Mutating a minibinder against TusB

The target is TusB from Oceanospirillaceae, a subunit of a bacterial sulfurtransferase complex. The binding site comprises its C-terminal strand, the loop leading into it and a neighboring helix. All structures, and all verdicts on whether binding rises, falls or holds, come from computation rather than experiment.

Target sequence: MSNETLHILSKGPGSADLFSKCLMTLNENDHLLLIEDGVYWATKGVAEALDSIPCSVSLLKADLEARGVSNTLGNVVDDNEFVNLTANYKRSISWF

Starting binder, 81 residues: EEIFIRITIREDGDTLYLEIRILEIEKEKDGSIKRFYYEVNIPADVPESFLKDLLSKSDEELVEEAKKLREKYGGKFEVSQ

Modelled complex:
């Protein structure tokens, strides 16, 4: 079963209201991709906010490495996989 | 027919700004391709309920909503063959 909407979140824990809005829109057939400062959501002590979301989560490898974040969540995707995700979804939402 | 929808949500302070971009592709009887492009920028704060309702719509319903929003807020509309 393919995911319906790709959600891309680039803001970290300092933008809790934006994150909350994003979570409220997620459906079980969606996919959440964390990029840029959004990868900080994978940090120990913070990542529990994502345990109950209804869909898959991926994190961009380059952004994790740039920030020194040890991923406690979801799948790590490289730049090629990121491009494929954005190309394969007919519907996407970017959260800045 | 194919519909591609790209929504950008930008938060600035307590205000949520929304951009909707839609590409609708139709194949004509003669095999030619007709493209409809809609772009709307909502310059006012968007409540969470509006966003959730928008995202619950089918792709076809979103195209119709984008047309209504463009009448209200302005934006781009382009047709190409």
């Amino acid at each position: 079963m393919s995911n319906e909407t790709l959600h891309i979140l680039s803001k970290g824990p300092g933008s809790a209201d934006l994150f909350s809005k994003c979570l409220m829109t997620l459906n079980e057939n969606d996919h959440l991709l964390l990029i840029e400062d959004g990868v900080y959501w994978a940090t120990k002590g913070v990542a529990e906010a994502l345990d109950s979301i209804p869909c898959s989560v991926s994190l961009l490898k380059a952004d994790l490495e740039a920030r020194g974040v040890s991923n406690t969540l979801g799948n790590v995707v490289d730049d090629n996989e990121f491009v494929n995700l954005t190309a394969n979804y007919k519907r996407s939402i970017s959260w800045f | 027919e194919e519909i591609f929808i790209r929504i950008t949500i930008r938060e600035d302070g307590d205000t949520l700004y929304l951009e909707i971009r839609i590409l609708e592709i139709e194949k004509e009887k003669d095999g030619s391709i007709k493209r409809f492009y809609y772009e709307v920028n909502i310059p006012a704060d968007v409540p969470e309920s509006f966003l959730k309702d928008l995202l619950s719509k089918s792709d076809e319903e979103l195209v119709e909503e984008a047309k209504k929003l463009r009448e209200k807020y302005g934006g781009k509309f382009e047709v190409s063959q």

In the starting model, the binder's first strand pairs with target K90–F96, and its first helix lies against target K21, M24, T25 and W95. Each round mutates the baseline, the best design so far. Mutations always refer to the binder.

Round 1. F4A/K57E/S58T alters first-strand F4, which packs against target K90, and two loop residues: K57 makes a backbone hydrogen bond with target R91, which S58 only grazes. Predicted binding is reduced. E57 keeps the bond and T58 adds another, but A4 hardly reaches K90, and the binder's E2 and E11 lose their salt bridges. Lost packing at position 4 may contribute.

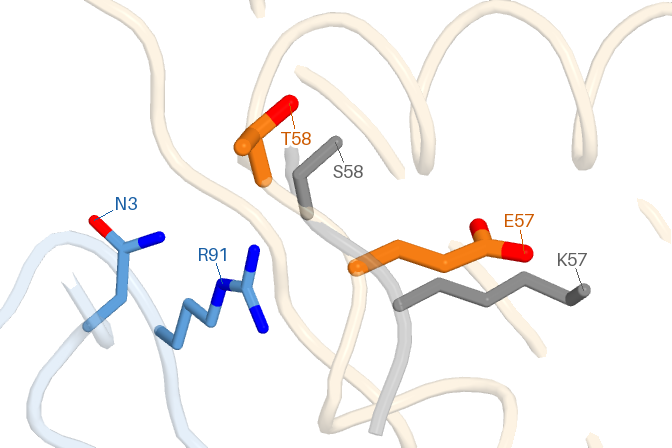
K57E and S58T near target N3 and R91, with old side chains gray, new ones orange and target residues blue. Throughout, dashed lines are the polar contacts of just the one model drawn; the discussion ignores those that don't recur across predictions.

Round 2. E2I/I5A/L62F replaces E2, which forms a salt bridge with target K90; I5, which pairs with the target strand and rests on R91; and second-helix L62, which skims R91. The set is predicted to be deleterious. I2 has no steady contact, A5 keeps only its backbone bonds, and F62 gains nothing. The larger ring might crowd the binder's own fold, but no mutation is isolated.

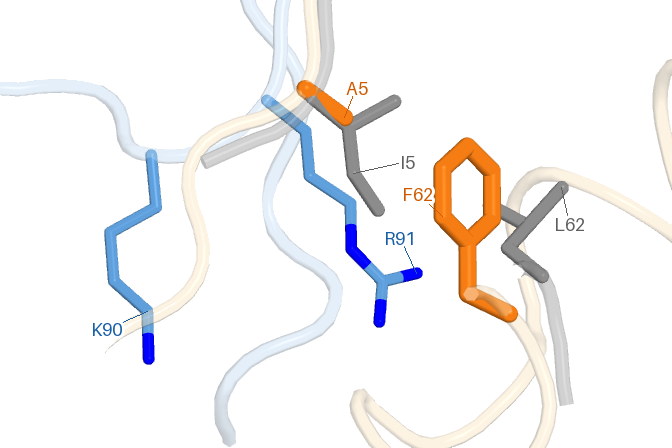
I5A and L62F beside target K90 and R91.

Round 3. In R10I/E11R/K57Y, R10 starts out against target F96 and K57 bonded to R91. E11 lies near target D17, touches L18, forms a salt bridge with K21 and bonds to the F96 backbone. This variant is predicted to bind worse. Y57 keeps its bond and R11 pairs with D17, but positions 10 and 11 both release F96. Fraying at this end of the strand probably outweighs the new charge pair.

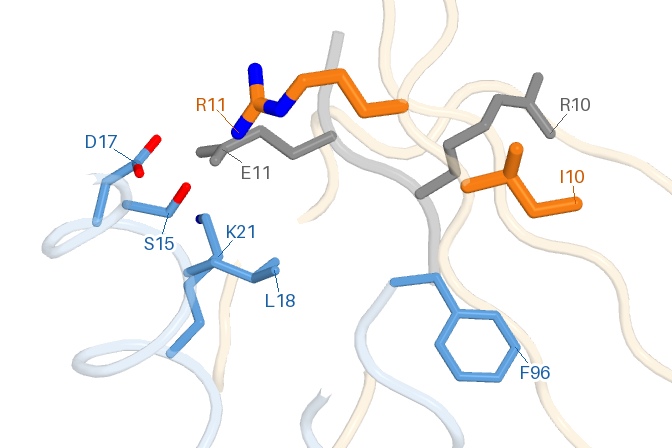
E11R and R10I with target S15, D17, L18, K21 and F96.

Round 4. E2R/I7F/E11R changes both glutamates that form salt bridges with target lysines, plus I7, which bonds to target S92 and S94 and covers I93. The predicted effect is roughly neutral. F7 preserves those contacts, R2 has no steady partner, and R11 keeps the F96 backbone bond despite sitting near the like-charged K21. This suggests that strand pairing matters more than either salt bridge.

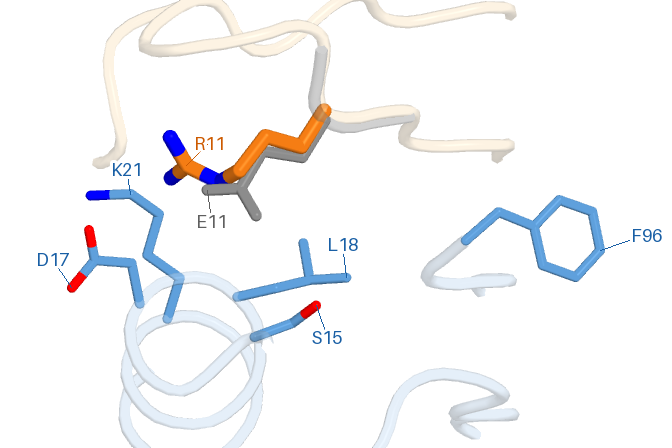
E11R among target S15, D17, L18, K21 and F96.

Round 5. R6I/R10Y removes two first-strand arginines: R6 hydrogen-bonds to the backbone of target T86, Y89 and K90 and lies on S92, while R10 contacts F96. Binding is predicted to weaken. Y10 still meets F96, whereas I6 merely brushes S92. Arginine can donate hydrogen bonds to several carbonyls and the isoleucine side chain cannot, making R6I the likelier cause.

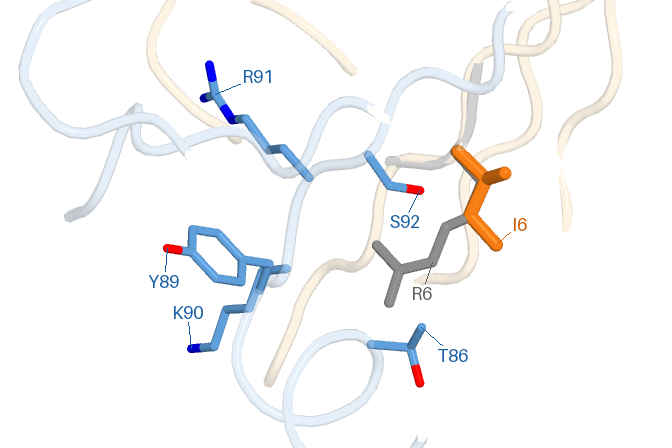
R6I facing target T86, Y89, K90, R91 and S92.

Round 6. L51Q/D59Y changes first-helix L51, which sits on target W95, and second-helix D59, the salt-bridge partner of target R91. Predicted binding is sharply reduced. The complex cannot be modelled reliably, so its contacts are unknown. Putting a polar group against tryptophan and removing a complementary charge could each be costly.

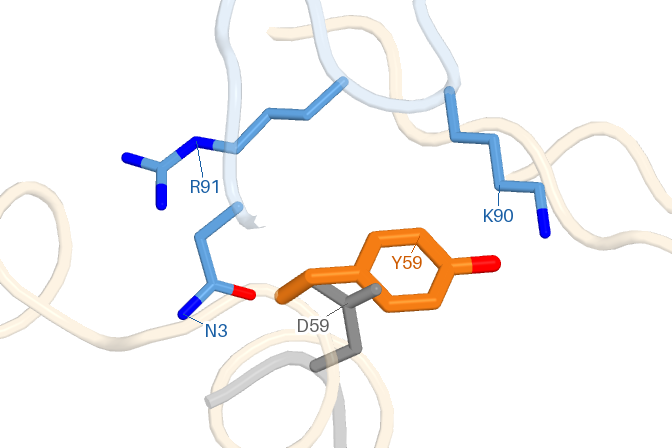
D59Y with target N3, K90 and R91.

Round 7. I7L/R21K combines a swap at I7, over target I93, with one at the binder's second-strand R21, which has no steady target contact. The pair is predicted to be beneficial and becomes the baseline. L7 makes the same contacts as isoleucine, and the new lysine stays off the interface. The contacts do not explain the gain.

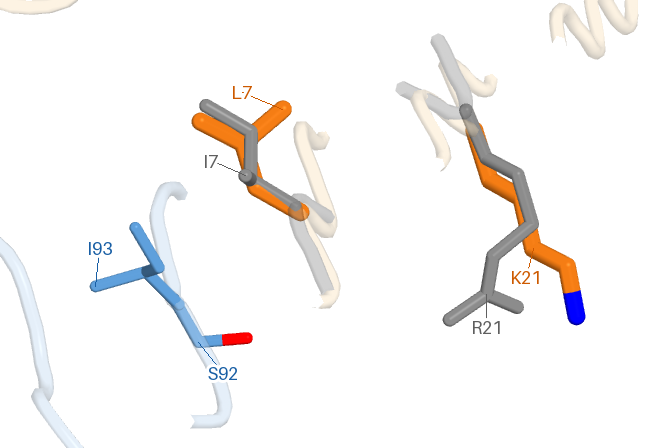
I7L and R21K, shown with target S92 and I93.

Round 8. F4Y/I5F enlarges the residues lying on target K90 and R91, respectively. The result is predicted to bind worse. Both keep their contacts, and the binder's R6 even adds a hydrogen bond to target S92. Extra bulk may fit poorly here, though the contacts show no clear cause.

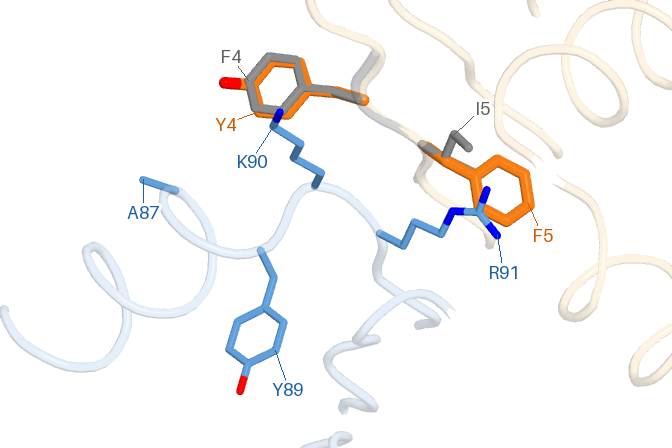
I5F and F4Y next to target A87, Y89, K90 and R91.

Round 9. F4Q/R10F/L55W replaces F4 on target K90, R10, now just grazing F96, and first-helix L55, which touches T25 and makes a backbone bond with R91. Predicted binding falls steeply. F10 settles on F96 and W55 spreads across target T5 and R91–I93, but Q4 largely lets go of K90. Tryptophan may be too large for its space, or the lost ring at position 4 may matter.

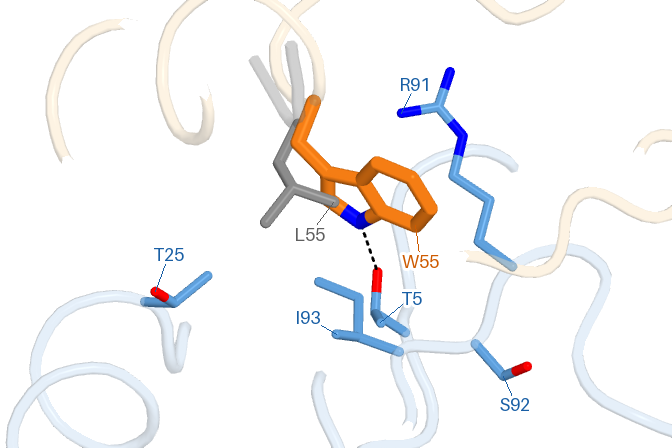
L55W amid target T5, T25, R91, S92 and I93.

Round 10. I9V/E48L/K57M involves first-strand I9, which pairs with the target strand and contacts I93 and W95; first-helix E48, against target K21 and M24; and K57, bonded to R91. Predicted binding is improved, and all three mutations join the baseline. V9 and L48 keep the same partners, while M57 adds a backbone bond to target N3. Leucine plausibly suits methionine and the lysine's hydrocarbon stem better than glutamate does, but the credit cannot be divided.

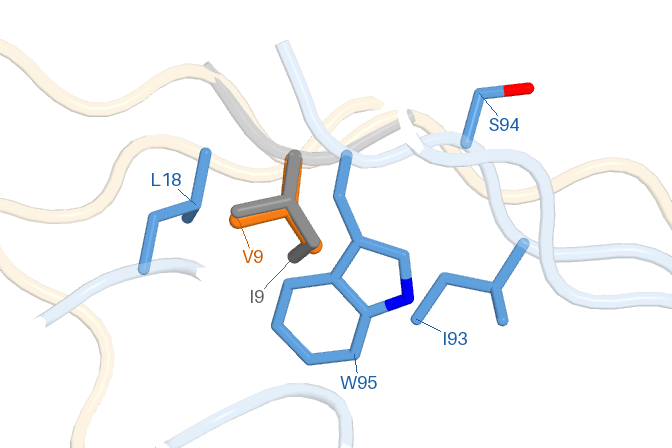
I9V against target L18, I93, S94 and W95.

Round 11. L16V/S58R shortens second-strand L16, which leans on target K21, and lengthens S58, in slight contact with target N3 and R91. Predicted binding is essentially unchanged, so the baseline stays. V16 still reaches K21 and R58 remains peripheral, which probably explains the tolerance.

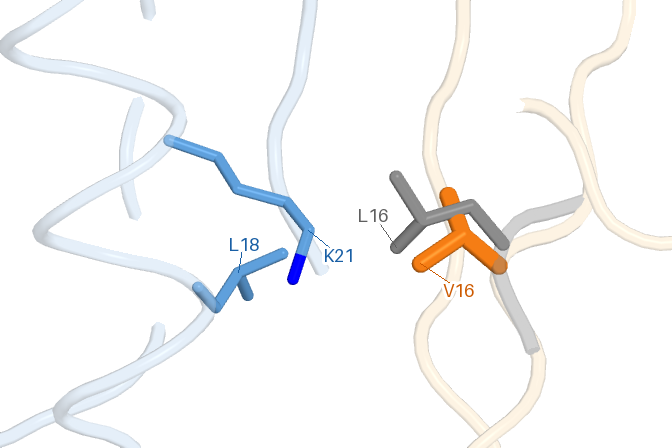
L16V near target L18 and K21.

Round 12. I5S/L55F changes I5, resting on target R91, and L55, resting on T25. Together they are predicted to be about neutral and are not kept. S5 retains its backbone bonds but loses the packing, while F55 extends to target I93 and W95 as the binder's V9 leaves I93. Either both are tolerated or a gain offsets a loss.

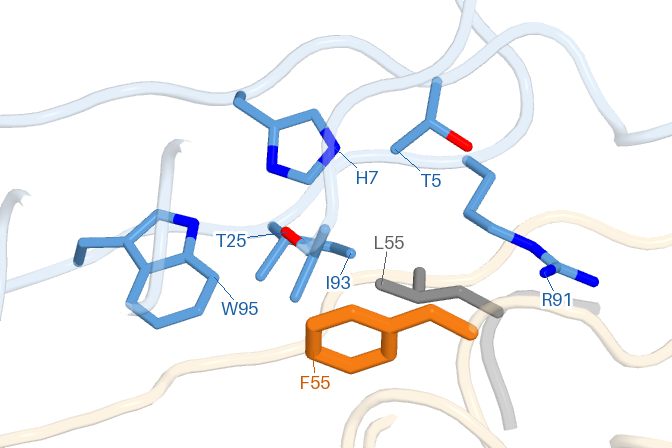
L55F with target T5, H7, T25, R91, I93 and W95.

Round 13. I3V/L62D alters two residues that only skim the target, I3 at K90 and L62 at R91. The pair is predicted to be strongly deleterious. V3 remains marginal, while D62 takes over the R91 salt bridge from the binder's D59. A charge in place of leucine may disturb the packing of the binder's second helix, as well as displacing that pairing.

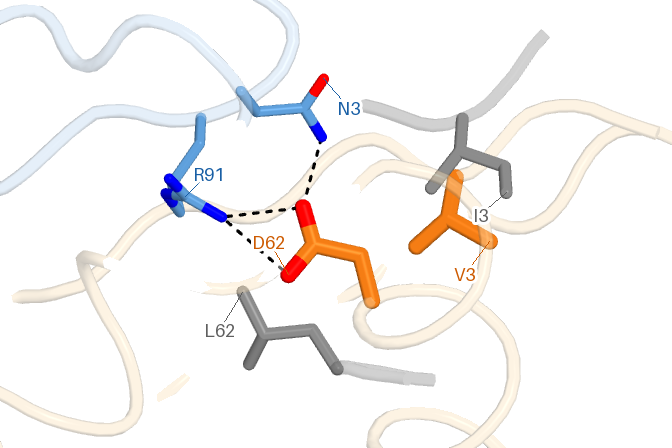
L62D and I3V near target N3 and R91, with the old binder superimposed on the new pose.

Round 14. F4Y/R10V/D59Y revisits F4 on target K90, R10 on F96 and D59, paired with R91. This design is predicted to bind much worse. Y4 holds its contact, V10 scarcely reaches F96, and Y59 trades the salt bridge for packing on target M1 and K90. As in rounds 6 and 13, disturbing D59 accompanies a large predicted loss, which points to that bridge without isolating it.

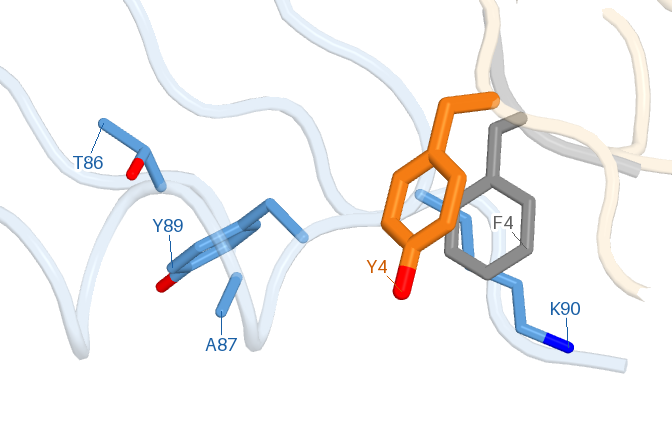
F4Y alongside target T86, A87, Y89 and K90.

Round 15. F4L/K52Y/L55R replaces F4 on target K90 and the first-helix residues K52 and L55, on M24 and T25. Predicted binding is reduced. L4 still meets K90, Y52 hydrogen-bonds to the M24 backbone, and R55 bonds to T25 and forms a salt bridge with target D30. However, position 55 loses its R91 backbone bond, and the binder's V9 leaves I93. Placing a charge beside hydrophobic I93 may cost more than the new bonds return.

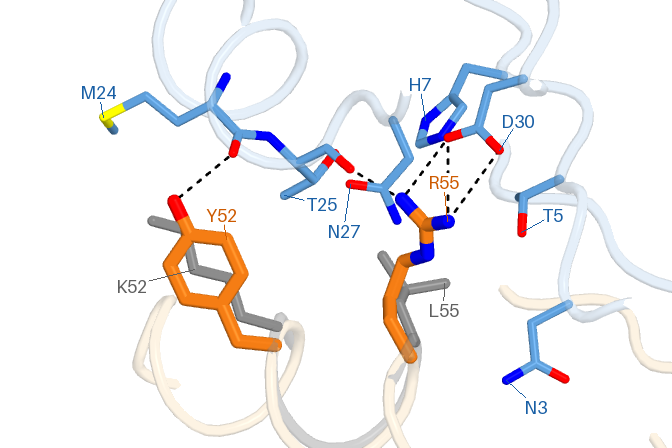
L55R and K52Y with target N3, T5, H7, M24, T25, N27 and D30.

Round 16. R10Q/L16I/L48P changes R10 on target F96, L16 on K21, and L48 on K21 and M24. The combination is predicted to be deleterious. P48 keeps its partners, but Q10 and I16 barely reach theirs, and contacts shift along the binder's first helix. Looser packing and proline's constraint on the backbone are both plausible causes.

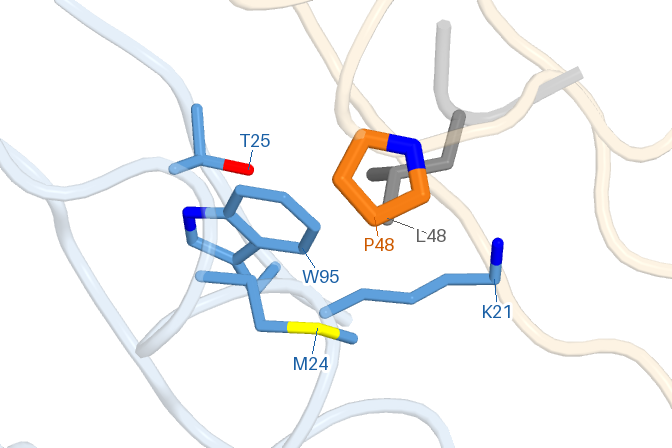
L48P opposite target K21, M24, T25 and W95.

The best design overall is the round 10 baseline, carrying I7L/I9V/R21K/E48L/K57M. It is predicted to bind better than the starting design, with a confidently modelled interface.

Final binder: EEIFIRLTVREDGDTLYLEIKILEIEKEKDGSIKRFYYEVNIPADVPLSFLKDLLSMSDEELVEEAKKLREKYGGKFEVSQ

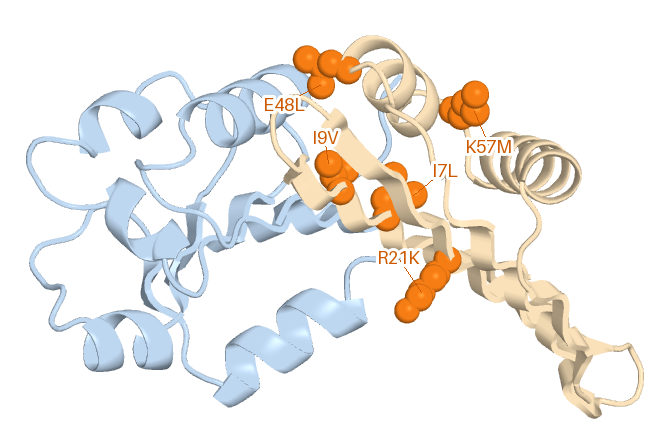
The final complex, with the target pale blue, the binder pale orange and side chains that differ from the start as orange spheres.

For this target, the predictions favor a binder strand whose positions 5, 7, 9 and 11 maintain backbone pairing from target K90 through F96. They favor modest aliphatic side chains at binder positions 7 and 9, over target I93 and W95, and leucines at 48 and 51, over M24 and W95. Leucine or phenylalanine appears suitable at 55, and methionine at 57 is part of the best combination.

Around this core, the models prefer binder R6 for the backbone of target T86, Y89 and K90, D59 for target R91, F4 on K90 and R10 on F96. The starting salt bridges from binder E2 and E11 appear dispensable.

The predictions disfavor loosening the strand at target F96, replacing or displacing binder D59, and introducing proline at 48, glutamine at 51, tryptophan or arginine at 55, or aspartate at 62. Because every round combines mutations, each of these preferences remains an inference.